Designing a minibinder against a putative pterin-4-alpha-carbinolamine dehydratase

A protein surface that mixes aromatic rings, acidic side chains and exposed backbone poses a chemical problem: a partner gains by covering the oily parts, but pays for each polar group it takes out of water and leaves unpaired. The site considered here, on a bacterial putative pterin-4-alpha-carbinolamine dehydratase, is such a surface, and the binder is an 84-residue protein with two helices. All structures and binding changes described here are a computational model's predictions, not observations.

Target sequence: MADKMDARQIKEALASLPGWRLNEAYTGIKGDKSPHDAIERAFDFPDFSAAWGFMNRCALEAEKGDHHPDWSNCYNQVVVRLTTHHCGGVSELDFALARRMNAFCNQR

Starting binder: SEEDEEELERLKYRLEFILQMIKIFIKQLIDMLSNPEKYPDPEKDIEAFKEQGEIMGKNMKIMFEKLFEKVKKFLKKIKKKKKQ

Structure prediction before any mutation:
């Protein structure tokens, strides 16, 4: 079970995670009554094929770790939000997946 | 119980994630049909799209197999509790 990180811990972890930022007002797809912390990044690709390949690699990684993103896609863009619902905020599970996503987006 | 309700919510979330992936793929095909000027080489563009469908198919098989194993475990647990 992953522990909720506070703002200082999140800021320190974000320092080594290019492109991601803290969203302190995330309500989720379900419209959670109380907003909570999430980390988020927008990824831009040359076309849908590249975006889709990225999403599918990320989906497999999410399935292996049993931790799935909240994301959206518009053609070549993927917007990702990561949070750990059972702790009510951001945990190391979110950063682990975010690091994998950064690695995947740099692959050709 | 509260743990059972949390587990159920995680199963629902997993289903919604799978559905979202399918909706994204369908939305892209609809975009190709609705905006042909954005896709100037039909043979190349359709072949690339078929390849992306193949990738999705492999991932969906994995996702559904794991989902159904989790659903089975959950239902067995609930039925066991009702017998007590």

Every mutation is in the binder. Each variant is made from the best design so far and compared with it, and only improvements are carried forward.

Q: Is the p.Glu9Asp + p.Met56Lys variant predicted to be a tighter or a looser binder than the starting design?

A: Far looser, with no reliable bound structure. Binder Glu9 has no steady contact to lose, whereas Met56 rests on target Trp52. Bringing a charge to that aromatic surface is the likelier problem, although the mutations are not tested separately.

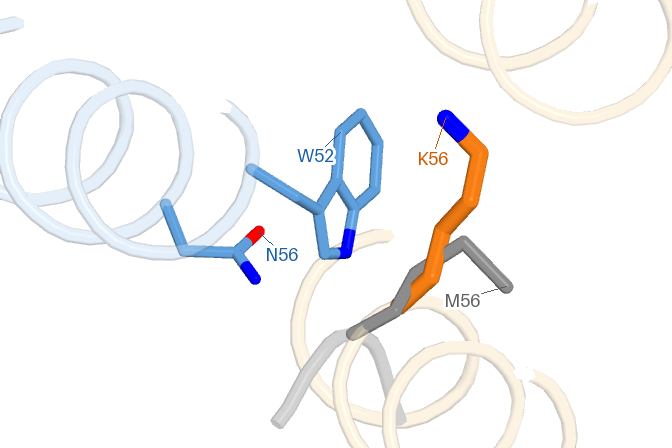
The p.Met56Lys site with target Trp52 and Asn56; close-ups show the old side chain in gray, the new one in orange and target residues in blue. In every panel, a dashed line is a polar contact in that particular model; the text follows the consensus of the predictions, so the two can differ.

Q: Suppose p.Glu6Arg is introduced. What happens to binding?

A: Probably little change at all. Neither side chain at binder position 6 steadily touches the target, which may be why reversing the charge is tolerated. Binder Gln52 loses its hydrogen bond to target Ser49 at no evident cost. Glu6 stays.

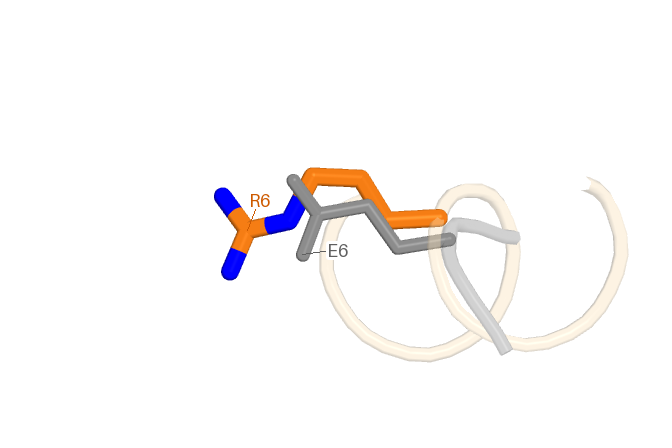
The p.Glu6Arg site, with no target residue near enough to draw.

Q: How does the p.Gln20Arg + p.Gln52Glu variant bind compared with the best design so far?

A: It is predicted to bind more weakly. Binder Gln20 lies against target Trp71 and hydrogen bonds to its backbone, while arginine touches target Ile29 instead. At binder position 52, glutamate still meets target Trp52 but loses glutamine's hydrogen bonds with that residue and target Ser49. Lost polar pairing at either position could be responsible.

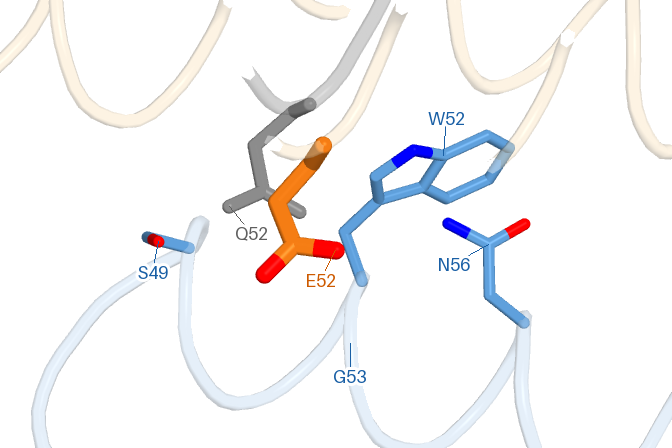
The p.Gln52Glu site with target Ser49, Trp52, Gly53 and Asn56.

Q: Is p.Arg14Lys + p.Phe17Thr expected to give a tighter or a looser binder?

A: Far looser, and the binder can no longer be placed with confidence. Binder Arg14 forms salt bridges with target Glu63 and Asp66, while binder Phe17 nestles among target Ala59, His68, Pro69 and Trp71. Lysine keeps the charge but lacks arginine's broad guanidinium group, and threonine offers much less nonpolar surface than a phenyl ring. Either loss may matter.

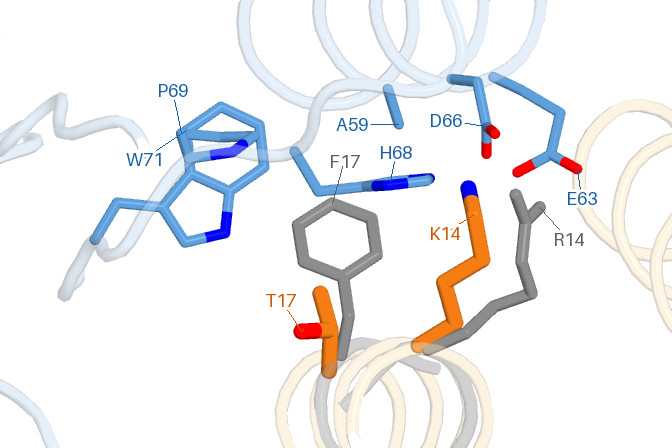
The p.Arg14Lys + p.Phe17Thr variant laid onto the earlier design's pose, with target Ala59, Glu63, Asp66, His68, Pro69 and Trp71.

Q: Suppose the binder carries p.Phe17Leu + p.Asn59Tyr. What happens to binding?

A: It is predicted to weaken greatly, with no dependable complex. Leucine is hydrophobic but may not fill the space that binder Phe17 occupies. Binder Asn59 hydrogen bonds to the side chain and backbone of target Asn56 and touches target Leu60, an arrangement that bulky tyrosine may disrupt.

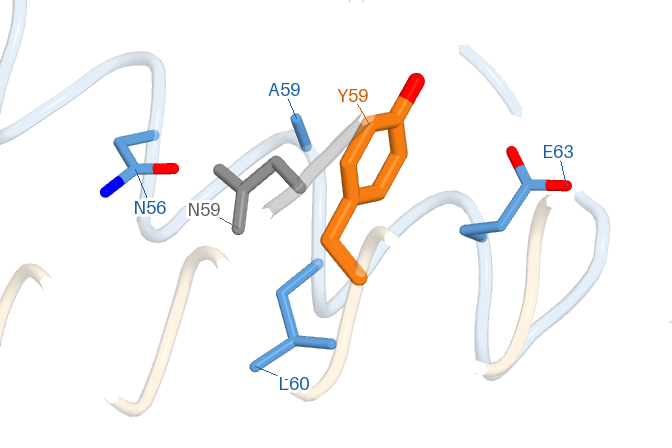
The p.Asn59Tyr site with target Asn56, Ala59, Leu60 and Glu63.

Q: How does p.Arg14Thr + p.Val71Ile compare with the best design so far?

A: Modelled binding is much weaker, and the binder's placement is uncertain. Short, neutral threonine cannot replace the salt bridges from binder Arg14 to target Glu63 and Asp66. That seems a likelier cause than the conservative change at binder Val71, which has no lasting target contact.

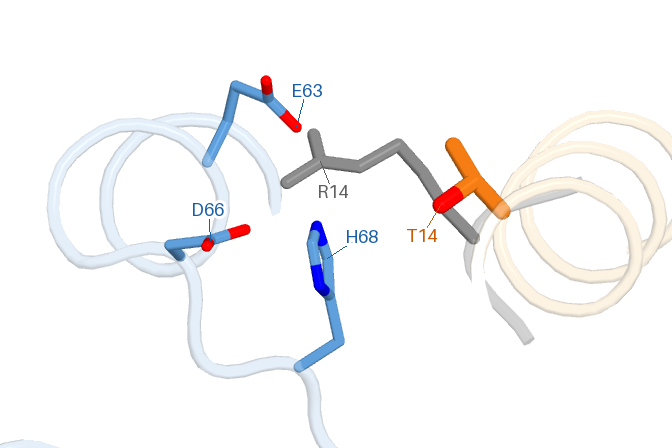
The p.Arg14Thr site with target Glu63, Asp66 and His68.

Q: Is the p.Met56His variant predicted to be tighter or looser?

A: Looser. Histidine touches target Trp52 as methionine does, but nearby binder Gln52 loses its hold on target Ser49 and its backbone hydrogen bond with Trp52. This lone mutation suggests that a flexible, nonpolar chain suits binder position 56 better than a rigid, polar ring.

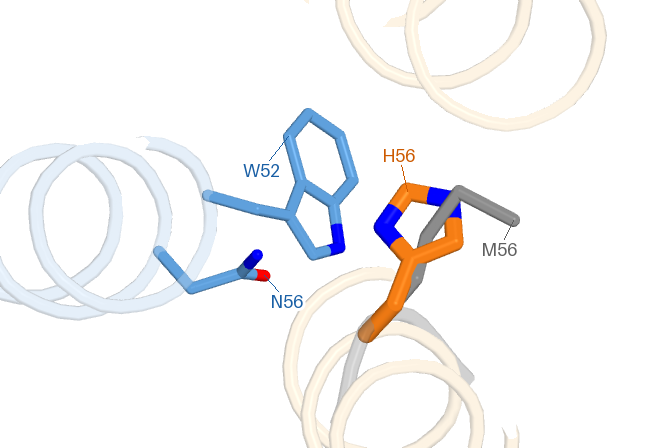
The p.Met56His site with target Trp52 and Asn56.

Q: Suppose p.Gln20Asn is introduced. What happens to binding?

A: It is predicted to improve. Asparagine, shorter by one methylene, keeps the hydrogen bond to the backbone of target Trp71 while giving up glutamine's packing against that residue. The shorter amide may make the same bond with less flexibility to surrender. Asn20 is carried forward.

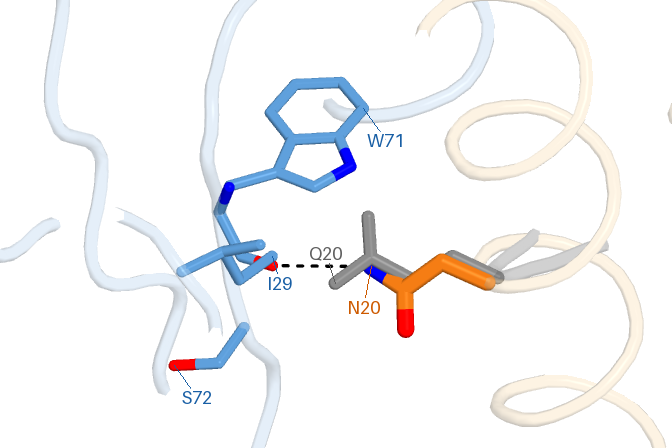
The p.Gln20Asn site with target Ile29, Trp71 and Ser72.

Q: How does the p.Tyr13Arg + p.Gln28Asn variant bind compared with the best design so far?

A: It binds more tightly in the model. Binder Tyr13 hydrogen bonds to target Asp70 and the backbone of target His68 and Pro69. Arginine gives these up and hydrogen bonds to target His85, which tyrosine only leans on. Binder Asn28 keeps glutamine's contact with target Phe48 and adds hydrogen bonds to target Asn73 and the Tyr75 backbone. Either mutation could supply the gain, and both are carried forward.

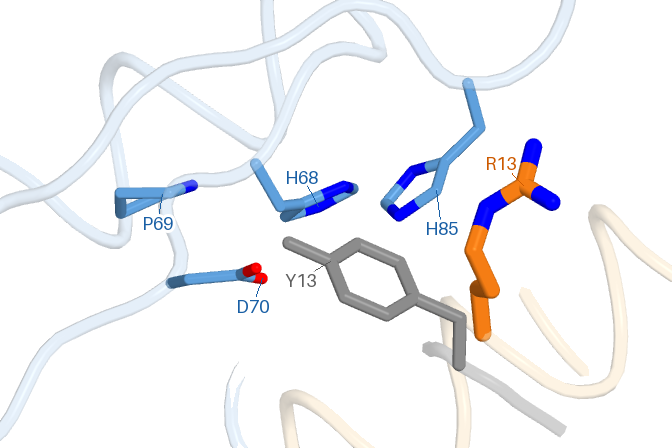
The p.Tyr13Arg site with target His68, Pro69, Asp70 and His85.

Q: Is p.Met21Gln + p.Asn28Arg expected to give a tighter or a looser binder?

A: Far looser. Binder Met21 sits among target Trp52, Met55, Ala59 and Trp71, whereas glutamine keeps only Trp71, albeit with a hydrogen bond. Binder Arg28 stays on target Phe48 but loses the bonds to target Asn73 and Tyr75. Poorer nonpolar coverage and lost polar pairing may both contribute.

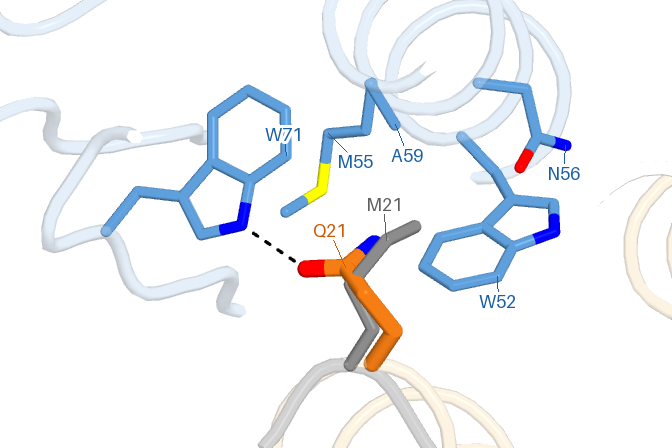
The p.Met21Gln site with target Trp52, Met55, Asn56, Ala59 and Trp71.

Q: Suppose the binder carries p.Gln52Asn + p.Met56Arg. What happens to binding?

A: It is expected to weaken sharply. In the best design so far, binder Gln52 hydrogen bonds with target Asn56 and the Gly53 backbone. Asparagine, perhaps too short here, retains only the contact with target Trp52. Binder Arg56 also lies against Trp52, but brings a charge that may be costly where methionine is neutral.

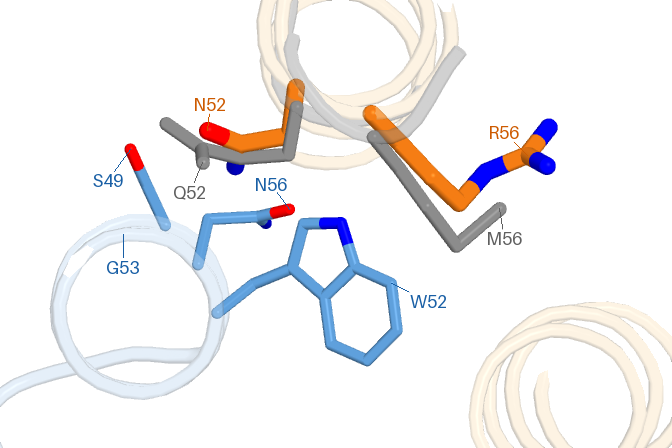
The p.Gln52Asn + p.Met56Arg sites with target Ser49, Trp52, Gly53 and Asn56.

Q: How does p.Arg14Met + p.Met21Gln compare with the best design so far?

A: It is predicted to bind far more weakly. Binder Met14 only grazes target Glu63 and His68, with none of arginine's salt bridges, and binder Gln21 again lets go of target Trp52, Met55 and Ala59. Binder Lys66 and Lys70 take up salt bridges with target Glu63 and Asp66, respectively, but apparently cannot offset the combined losses.

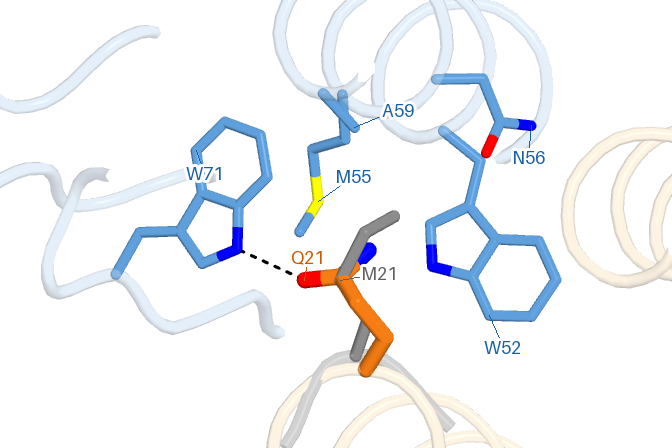
The p.Met21Gln site among target Trp52, Met55, Asn56, Ala59 and Trp71.

Q: Is the p.Asn20Phe + p.Asn28Phe variant predicted to be tighter or looser?

A: Far looser. Binder Phe20 lies against target Trp71 and Ser72, and binder Phe28 against target Phe48. Neither ring can make the asparagines' hydrogen bonds to target Trp71, Asn73 and Tyr75. This strand and its adjoining loop seem to need polar partners more than added hydrophobic bulk.

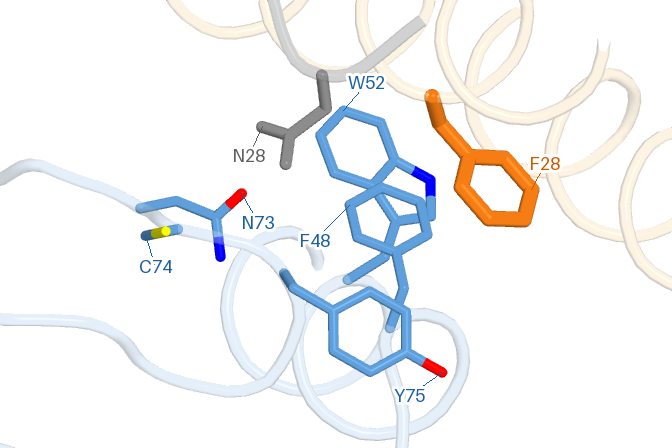
The p.Asn28Phe site with target Phe48, Trp52, Asn73, Cys74 and Tyr75.

Q: Suppose p.Arg14Tyr + p.Asn59Pro is introduced. What happens to binding?

A: Predicted binding falls steeply, and no trustworthy bound arrangement emerges. Tyrosine lacks the charge that binder Arg14 offers target Glu63 and Asp66. Proline cannot donate the hydrogen bond that binder Asn59 makes to the backbone of target Asn56, and it may also kink the binder's second helix.

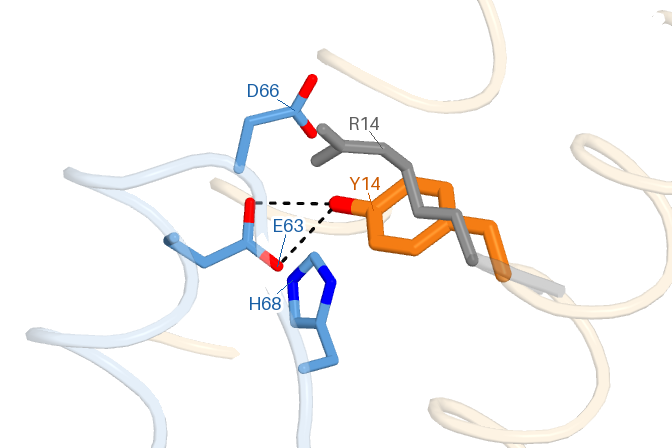
The p.Arg14Tyr site with target Glu63, Asp66 and His68.

Q: How does the p.Arg14Met + p.Ala48Met variant bind compared with the best design so far?

A: Much more weakly, according to the model. Binder Met48 keeps alanine's contact with target Ser49 and also reaches target Phe48, but binder Met14 forfeits the salt bridges to target Glu63 and Asp66. Every variant lacking Arg14 fares badly, which points to its importance, although each carries a second mutation.

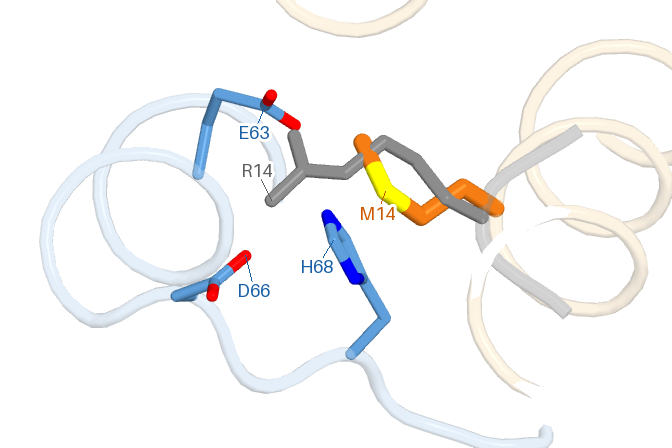
The p.Arg14Met site with target Glu63, Asp66 and His68.

Q: Is p.Phe17Tyr + p.Ala48Ser expected to give a tighter or a looser binder?

A: Looser. Binder Tyr17 stays against target His68, Pro69 and Trp71 but loses phenylalanine's contact with target Ala59. Binder Ser48 touches target Ser49 as alanine does. The tyrosine hydroxyl may fit this largely nonpolar spot poorly, though an effect of the serine cannot be excluded.

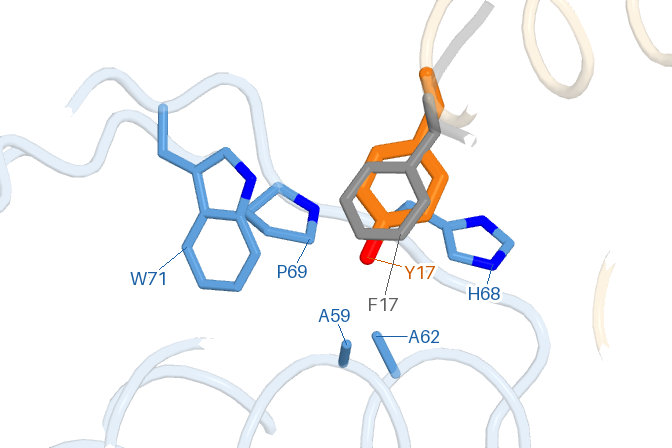
The p.Phe17Tyr site with target Ala59, Ala62, His68, Pro69 and Trp71.

Q: Suppose the binder carries p.Phe49Leu + p.Met56Phe. What happens to binding?

A: It is predicted to weaken. Binder Leu49 preserves the contact with target Phe48, and binder Phe56 keeps target Trp52 while adding Asn56, so the local contacts do not explain the decline. The binder's first helix loses some packing against target Ala59, His68 and Trp71, perhaps because the new side chains shift how it sits.

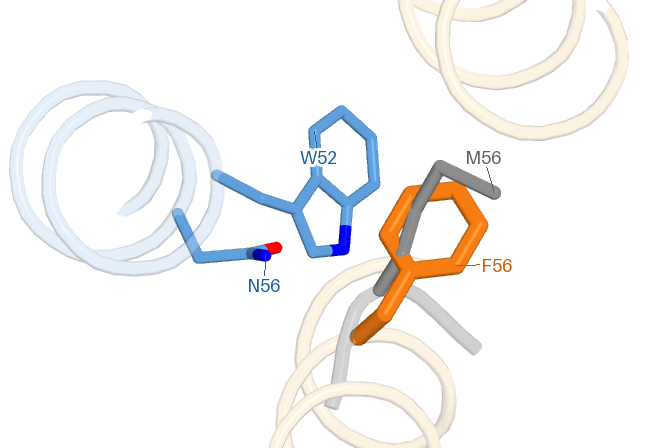
The p.Met56Phe site with target Trp52 and Asn56.

Q: How does p.Ile24Leu + p.Met56Leu compare with the best design so far?

A: It is predicted to bind more tightly. Binder Leu24 keeps target Trp52 and trades isoleucine's contacts with target Trp71 and Asn73 for Ser72. Binder Leu56 also stays on Trp52, and binder Gln52 now reaches target Phe48. Leucine's shape may fit better around the tryptophan, though the share of each mutation is unknown. Both are carried forward.

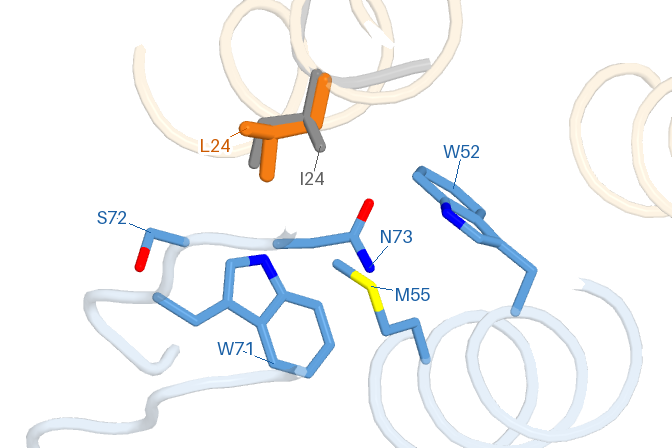
The p.Ile24Leu site with target Trp52, Met55, Trp71, Ser72 and Asn73.

Q: Is the p.Ala48Gly variant a tighter or a looser binder?

A: Neither; its predicted affinity roughly matches the best design so far. Binder Ala48 rests on target Ser49, while glycine merely brushes target Phe48 and Ser49, and binder Gln52 slips off Phe48. These contacts appear to contribute little. Ala48 stays.

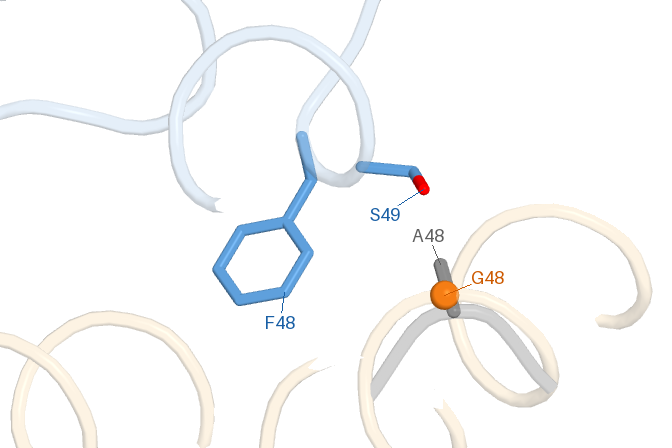
The p.Ala48Gly site with target Phe48 and Ser49.

The best design overall carries p.Tyr13Arg + p.Gln20Asn + p.Ile24Leu + p.Gln28Asn + p.Met56Leu. It is predicted to bind far better than the starting design, with a confidently modelled interface.

Final binder: SEEDEEELERLKRRLEFILNMIKLFIKNLIDMLSNPEKYPDPEKDIEAFKEQGEILGKNMKIMFEKLFEKVKKFLKKIKKKKKQ

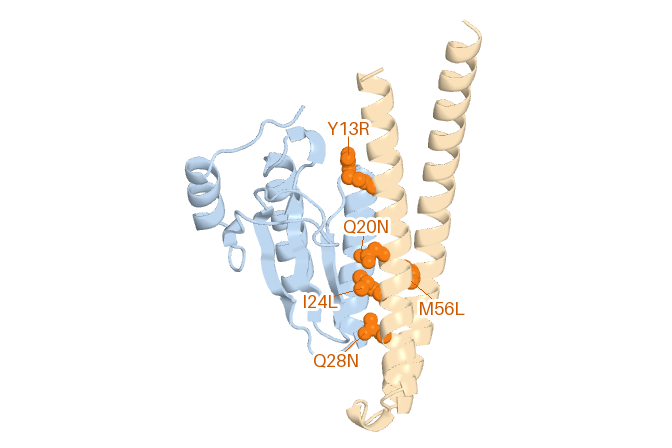
The whole final complex, with the target in pale blue, the binder in pale orange and side chains that differ from the start as orange spheres.

Against this target, the predictions favor a nonpolar center. Binder Phe17 meets target Ala59, His68, Pro69 and Trp71, while binder Met21, Leu24, Phe25 and Leu56 gather around target Trp52. An uncharged, nonaromatic chain such as leucine or methionine appears to suit binder position 56.

Around that center, they favor polar side chains of matching reach. Short amides at binder positions 20 and 28 pair with the target's stretch from Trp71 to Tyr75, and Asn20 is the only gain isolated by a single mutation. Binder Gln52 and Asn59 hydrogen bond with target Asn56, binder Arg13 with target His85, and binder Arg14 answers the negative charge of target Glu63 and Asp66. Binder positions 6 and 48 each tolerate the lone mutation tried there.

The predictions argue against replacing binder Arg14 or Phe17, making position 21 polar, putting a charge or a ring at 56, exchanging the amides at 20 and 28 for arginine or phenylalanine, and disturbing Gln52 or Asn59. Most of these cautions rest on paired mutations, so they are firmer for the combinations than for any one residue.